# Editing a minibinder against a Bacillota cell surface protein

A loop tyrosine stood out in the binding site of this target, a cell surface protein from Bacillota. The starting design, a 63-residue minibinder, surrounded it with residues from its N-terminal segment and its first and third helices. All structures and binding changes described here were computed, and none was measured.

Target sequence: MDWKGSTSYQTQFNSAVSTWNNYKSGVIRKDAWNTINDVTISDYNEVSSTAGVTSSAGTIKFNTYQMDNFTSAQKRNVCTHELGHALGLAHNAKGDVMYAYVSSVTSLSANDKASYDASYKRY

Starting binder: MQAPTEDDAVRALREALPELASEETERRFRRALRRAGNRASVFEELTGNPGAFDLELFLDENR

Structure prediction before any mutation:
């Protein structure tokens, strides 16, 4: 999966990329010299409870209205979670990166790893 | 991914500390949440480690 674009949370996003790549190396990389990319990241501002959104159209968007109030760990959690959606993972339980609510979890749980193994095997 | 709403946090309080739930306590809690400005951290503690959450300290700090 290749990514391009920018976010106000770039440090946390880069850490999130490393988190997934430490488990399965080389899968997520910044956009190569060709035009092929799987996901474009950006920010938006909306008065809502949504912190981040990943679409099947290949976008990850971070809502600055919510994200600007989060700790660094919570920002990393959102970035890691949205990358998980881009990798084909669905929501899971409390304590997992793929939990539906923002948390301070920044490392992959056994559930997160199992979900990624299943998604990765399909490719 | 969702940030918790005030209603989500109040529901988490009711589940974590049901013996302290009252209309008065919930009203004070909502006011404290608006003043504190980091509802996601409060929600995380209440849903994951409720024994560590000191309600009276939180209410006092965010009068």

That tyrosine was the target's Tyr101. Beside it, the binder's first three residues formed backbone hydrogen bonds with the target's Ser49, Ala51, Gly52, Ala100 and Val102. Each round edited the current lead and was compared with it. Throughout, edited residues belong to the binder and their contact partners to the target.

## 1. Met1Gln

The N-terminal Met1 rested against Val78, His81, Tyr101 and Val102, while its backbone bonded to Ala51, Gly52 and Glu82. With glutamine there, predicted binding improved, and the variant became the current lead. Gln1 kept those backbone bonds and added hydrogen bonds to Asn77, His81 and the backbones of Tyr99 and Tyr101. Its amide probably satisfied polar groups that methionine could only lie against.

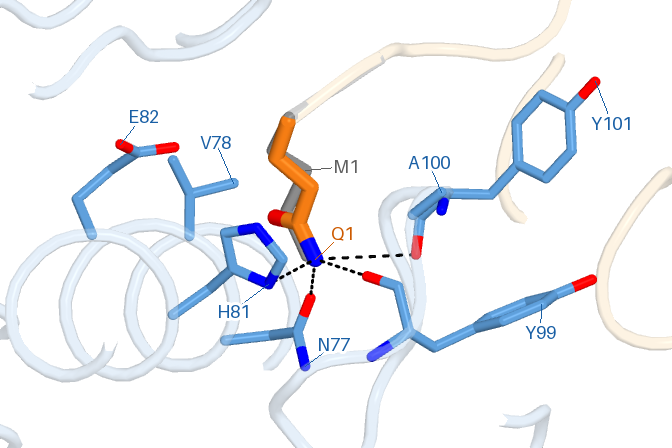
Met1Gln near target Asn77, His81, Glu82 and Tyr101, with the old side chain gray, the new one orange and target residues blue. Throughout, dashed lines are the polar contacts of just the one model drawn; only those that persist from model to model count as bonds in the text.

## 2. Asn38Tyr/Ala40Ser/Thr47Val/Gly48Asp

Asn38 hydrogen-bonded to Gln74 and the Asn69 backbone, and Thr47 to Lys94. Ala40 grazed Phe70 and Gln74, and Gly48 grazed Lys94. The variant scored far below the lead and could not be placed reliably on the target. Losing the Asn38 amide and Thr47 hydroxyl may have contributed, but neither edit was isolated.

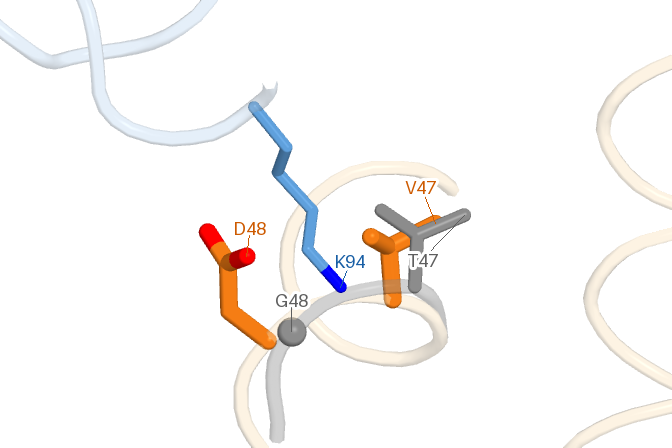
Thr47Val and Gly48Asp beside target Lys94.

## 3. Gln2Arg

Gln2 hydrogen-bonded to Ser49 and Thr50, lay against Thr50 and Tyr101, and paired its backbone with Ala100 and Val102. Predicted binding was essentially unchanged, so the lead was retained. Arg2 kept the backbone pairing and exchanged the Ser49 and Thr50 bonds for one to Tyr101, apparently an even trade.

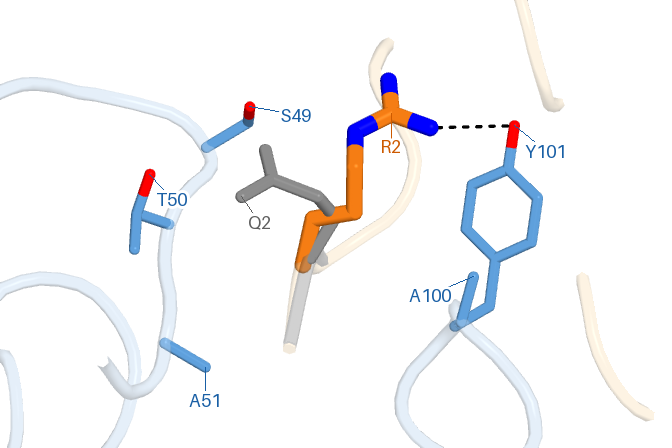
Gln2Arg among target Ser49, Thr50, Ala100 and Tyr101.

## 4. Ala3Leu/Ala40Gln/Ser41Gln/Phe43Met

Ala3 shared a backbone bond with Ser49 and touched Gln66 and Phe70, while Ala40 sat at the fringe. Ser41 bonded to Gln74, and Phe43 leaned on Tyr101. Predicted affinity decreased sharply, and no dependable binding geometry emerged. Crowding at three formerly small residues or loss of the aromatic ring could have been responsible.

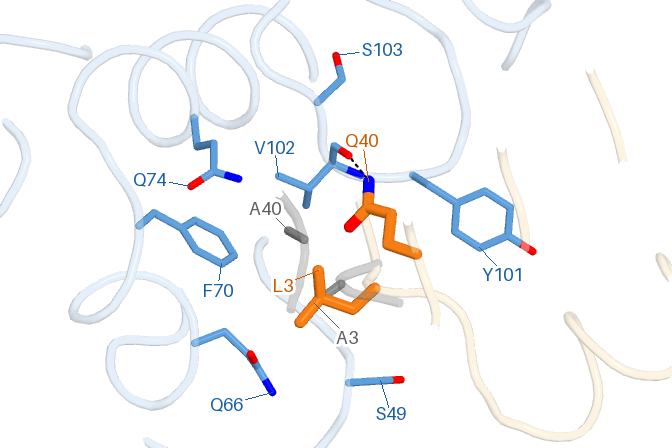
Ala3Leu and Ala40Gln near target Ser49, Gln66, Phe70 and Gln74.

## 5. Ala3Lys/Asp8Ala/Ala40Val/Glu44Ile

Besides the two alanines near Phe70, this round changed Asp8, which hydrogen-bonded to Tyr101, and Glu44, which lay along Ser103 and bonded to the side chain and backbone of Ser104. The variant ranked far lower, with an uncertain placement. Alanine and isoleucine side chains cannot form those bonds, which offered one possible explanation.

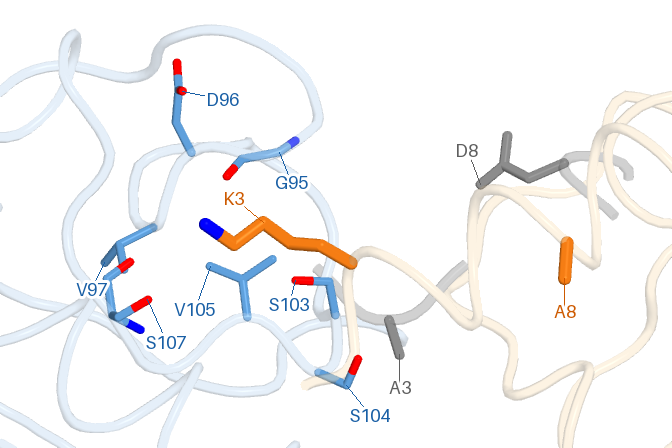
Ala3Lys and Asp8Ala, with the variant superimposed on the lead's pose and target Val97, Ser103 and Ser104 among the residues drawn.

## 6. Gln1Arg/Thr5Asn/Ala40Pro/Glu44Gln

Gln1 and Glu44 held the polar contacts around His81 and Ser104, respectively, whereas Thr5 only brushed Ser49 and Ala40 remained peripheral. Predicted binding was greatly reduced, and the complex was poorly defined. Arginine may have been too long for the first position, or proline may have disturbed the third helix.

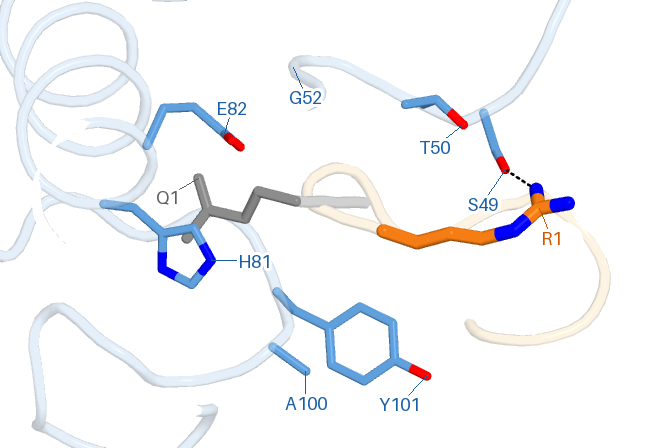
Gln1Arg near target Gly52, His81, Glu82 and Tyr101.

## 7. Asp8Glu

Asp8, in the first helix, both touched and hydrogen-bonded to Tyr101. The variant scored level with the lead and was not adopted. Glu8 preserved both interactions, suggesting that a carboxylate could reach the tyrosine from either length of side chain. Small gains and losses elsewhere apparently canceled.

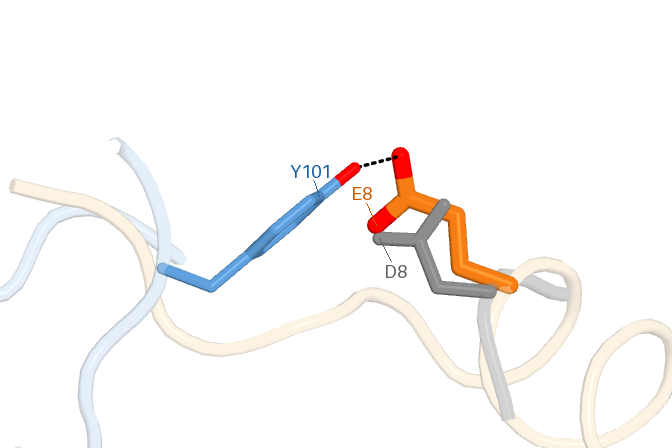
Asp8Glu beside target Tyr101.

## 8. Gln2Arg/Ala9Met/Gly37Pro/Glu61Ala

Gln2 bridged Ser49, Thr50 and Tyr101, and Gly37 grazed Asn69. Ala9 and Glu61 had no persistent partners. Predicted affinity increased, and all four edits were carried forward.

Arg2 bonded to Tyr101 and lay against Ser49, while the other edited positions gained no contacts. Elsewhere, the binder's Ala40 settled against Val102 and its Ala3 left Gln66. Because Gln2Arg alone had been neutral, the gain probably required at least one of the other edits, perhaps through loop stiffening or helix stabilization.

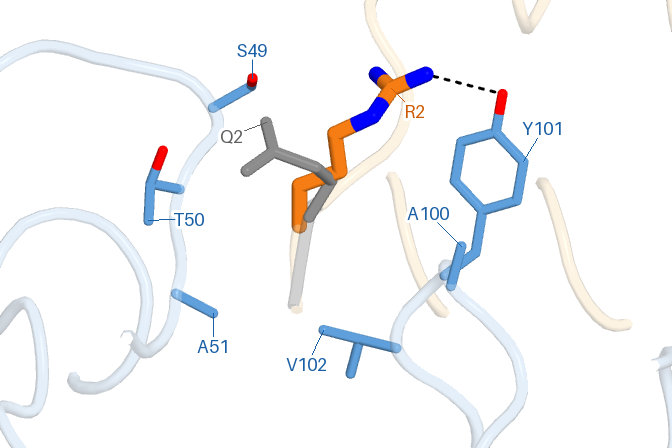
Gln2Arg near target Ser49, Ala100, Tyr101 and Val102.

## 9. Asn38Gln/Ala40Glu/Phe43Tyr/Glu44Arg

These residues faced Asn69 and Gln74 (Asn38), Val102 (Ala40), Tyr101 (Phe43), and Ser103 and Ser104 (Glu44). The combination was expected to hurt binding severely and yielded no trustworthy pose. Placing a charge against Val102 and reversing the charge at position 44 were both plausible causes.

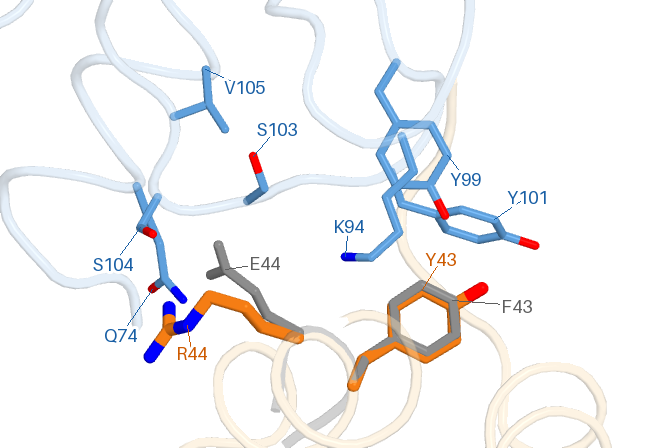
Glu44Arg and Phe43Tyr near target Lys94, Tyr101 and Ser104, with the variant superimposed on the lead's pose.

## 10. Glu44Asp

Glu44 reached from the third helix to Ser103 and Ser104. Shortening it reduced predicted binding, and the edit was dropped. Asp44 lost both serines and instead formed a salt bridge and a backbone hydrogen bond with Lys94. Aspartate was probably too short to reach Ser104, and the new charge pair did not appear to compensate.

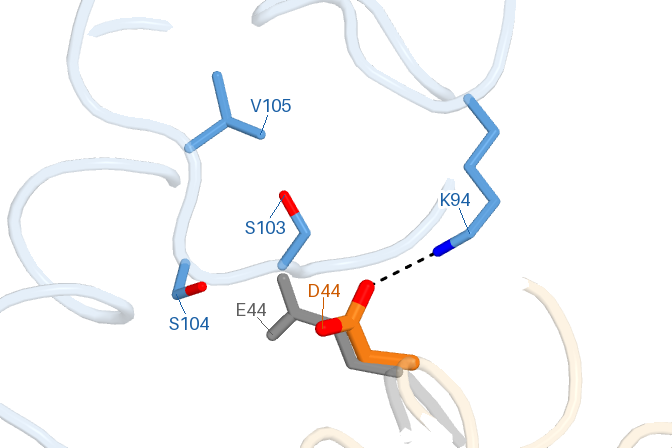
Glu44Asp with target Lys94, Ser103 and Ser104.

## 11. Ala3Arg/Pro4Phe/Pro37Gly/Glu44Asp

Ala3 paired with the Ser49 backbone, Pro4 rested on Tyr101, Pro37 skimmed Asn69, and Glu44 held Ser104. The variant ranked far below the lead, with its position on the target unresolved. It included the already unfavorable Glu44Asp, and added bulk near the N-terminus or the removal of two prolines may have deepened the loss.

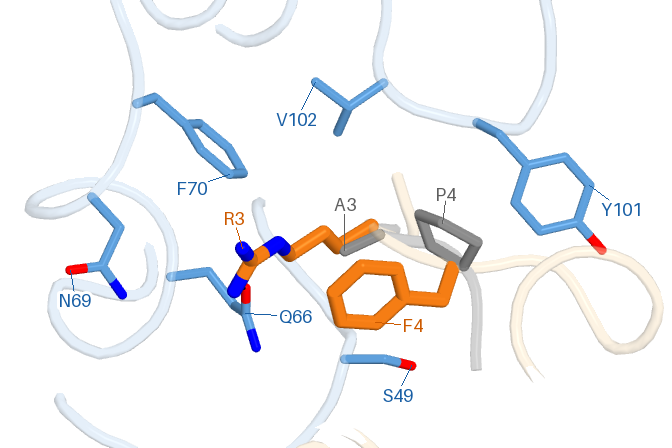
Ala3Arg and Pro4Phe near target Ser49, Phe70 and Tyr101.

## 12. Phe43Thr

Phe43 projected from the third helix onto Tyr101. This single edit caused a large decrease in predicted affinity. Thr43 made no lasting target contact, and the binder's Pro4 and Thr47 lost their packing against Tyr101 and Lys94, despite new contacts elsewhere with Phe70 and Gln74. The large ring probably both covered the tyrosine and helped seat the surrounding interface.

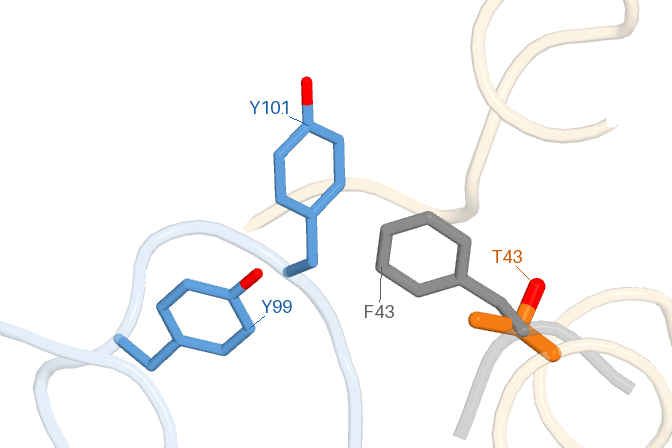
Phe43Thr beside target Tyr99 and Tyr101.

## 13. Gln1Met/Arg2Lys/Ala3Phe/Pro4Glu

These four residues bonded to the target backbone on both sides of the N-terminal segment, and all but Ala3 touched Tyr101. Predicted binding was much reduced, and no credible arrangement was found. Reversing the first round's gain likely contributed, although the other edits could also have dislodged the segment.

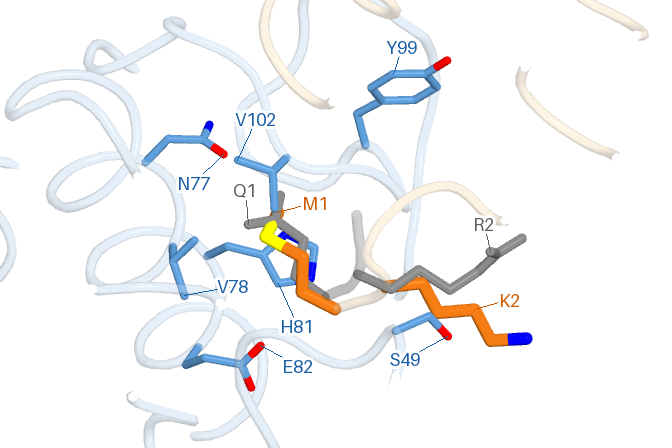
Gln1Met and Arg2Lys near target Ser49, Asn77, His81 and Glu82.

## 14. Asp8Ile/Ala40Ile/Phe43Ile/Glu44Gln

Asp8 and Phe43 flanked Tyr101, Ala40 touched Val102, and Glu44 engaged Ser103 and Ser104. The variant scored far below the lead and lacked a well-defined binding mode. As in round 12, a shorter, branched side chain had replaced the ring at position 43, though here two carboxylates were also removed.

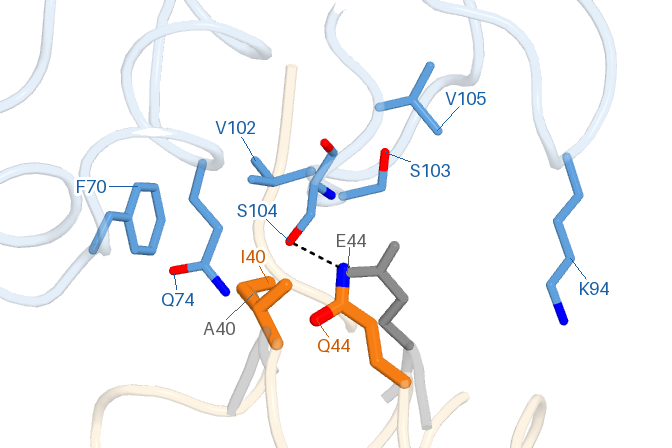
Ala40Ile and Glu44Gln near target Val102, Ser103 and Ser104.

## 15. Gln1Met/Arg2Ala/Asp8Glu/Thr47Val

Gln1, Arg2 and Asp8 all hydrogen-bonded to Tyr101, Gln1 also to Asn77, His81 and Tyr99, and Thr47 to Lys94. Predicted affinity decreased, and the lead stood. The backbone bonds at positions 1 and 2 survived, but Met1 lost the amide's hydrogen bonds and Ala2 lost Tyr101. Glu8 kept its contacts, and Val47 bonded to Lys94 through its backbone. The loss of polar side chains was the likely cause, with no single edit isolated.

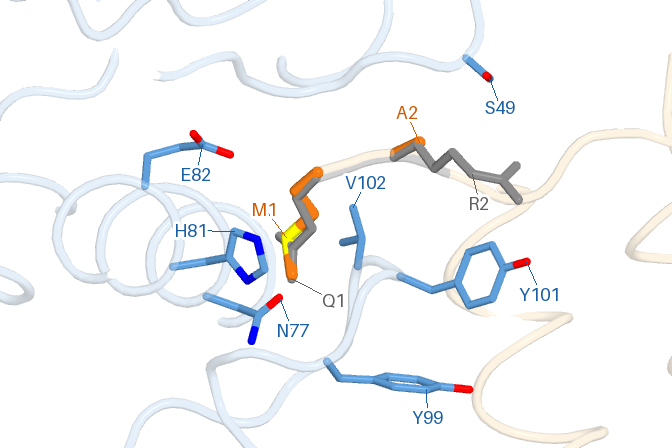
Gln1Met and Arg2Ala near target Ser49, Asn77, His81 and Tyr101.

## 16. Gln1Asn

The Gln1 side chain reached Asn77, His81 and the backbones of Tyr99 and Tyr101. Asparagine left predicted binding about the same, so glutamine stayed. Asn1 retained the Asn77 bond and its own backbone bonds, lost the others, and added packing against Val78 and Ala100. Either amide therefore seemed to suit this site.

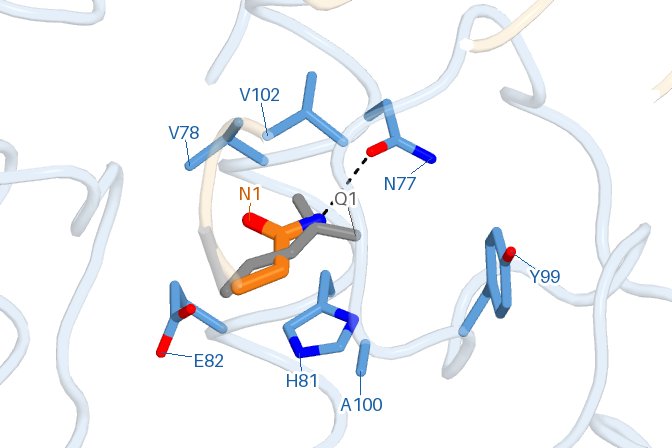
Gln1Asn among target Asn77, Val78, His81 and Ala100.

## 17. Arg39Leu/Glu45Arg/Asn49Pro/Arg63Asp

None of these binder residues touched the target consistently. Arg39 and Glu45 lay in the third helix, and Asn49 and Arg63 in loops. Predicted binding improved, and the variant became the lead. The new residues also stayed clear of the target, so contacts did not explain the gain. An effect on the binder's fold or charge distribution was possible.

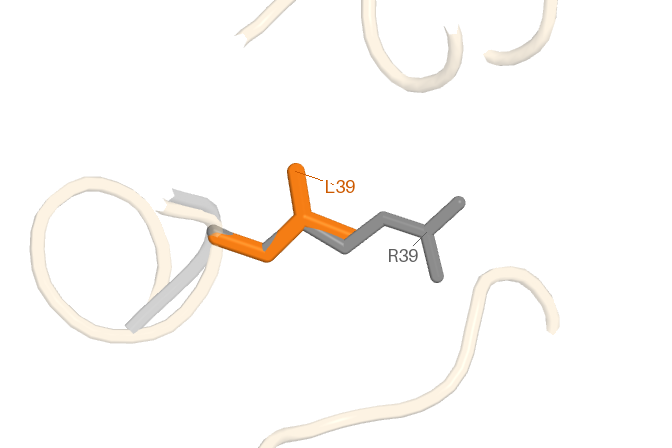
Arg39Leu, with no target residue close enough to be drawn.

## What the predictions favor

The round 17 design was the best overall, ranking far above the start with a confidently predicted interface. It combined the edits from rounds 1, 8 and 17.

Final binder: QRAPTEDDMVRALREALPELASEETERRFRRALRRAPNLASVFERLTGPPGAFDLELFLDAND

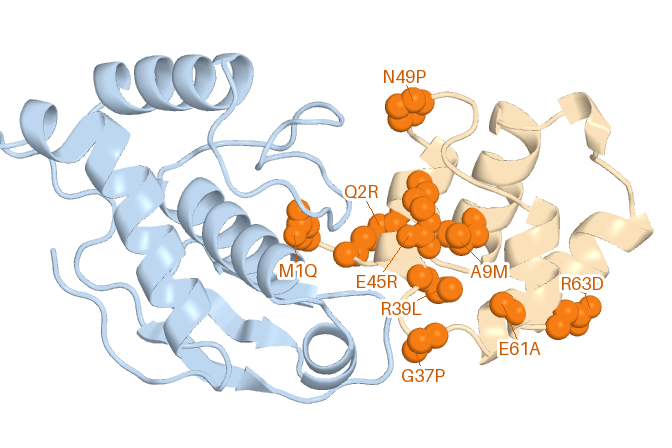
The final complex, with the target pale blue, the binder pale orange and side chains that differ from the start as orange spheres.

The predictions favored an N-terminal segment bonded to the target backbone at Ser49, Ala51, Gly52, Ala100 and Val102. Binder position 1 suited an amide, glutamine or asparagine, within reach of the target's Asn77. Position 2 accepted glutamine or arginine. The target's Tyr101 was best served by the Phe43 ring, alongside Pro4 and either acidic residue at position 8, and its Ser104 by the full length of Glu44.

The binder's Asn38, Ser41 and Thr47 supplied further hydrogen bonds but were never tested singly. Neither were Ala3 and Ala40, so keeping them small was only a cautious inference. The clearest choices to avoid were threonine at 43, aspartate at 44 and methionine in place of the amide at 1. Replacing several contacting residues together consistently reduced predicted binding, whereas both successful combinations mostly changed residues with little or no target contact.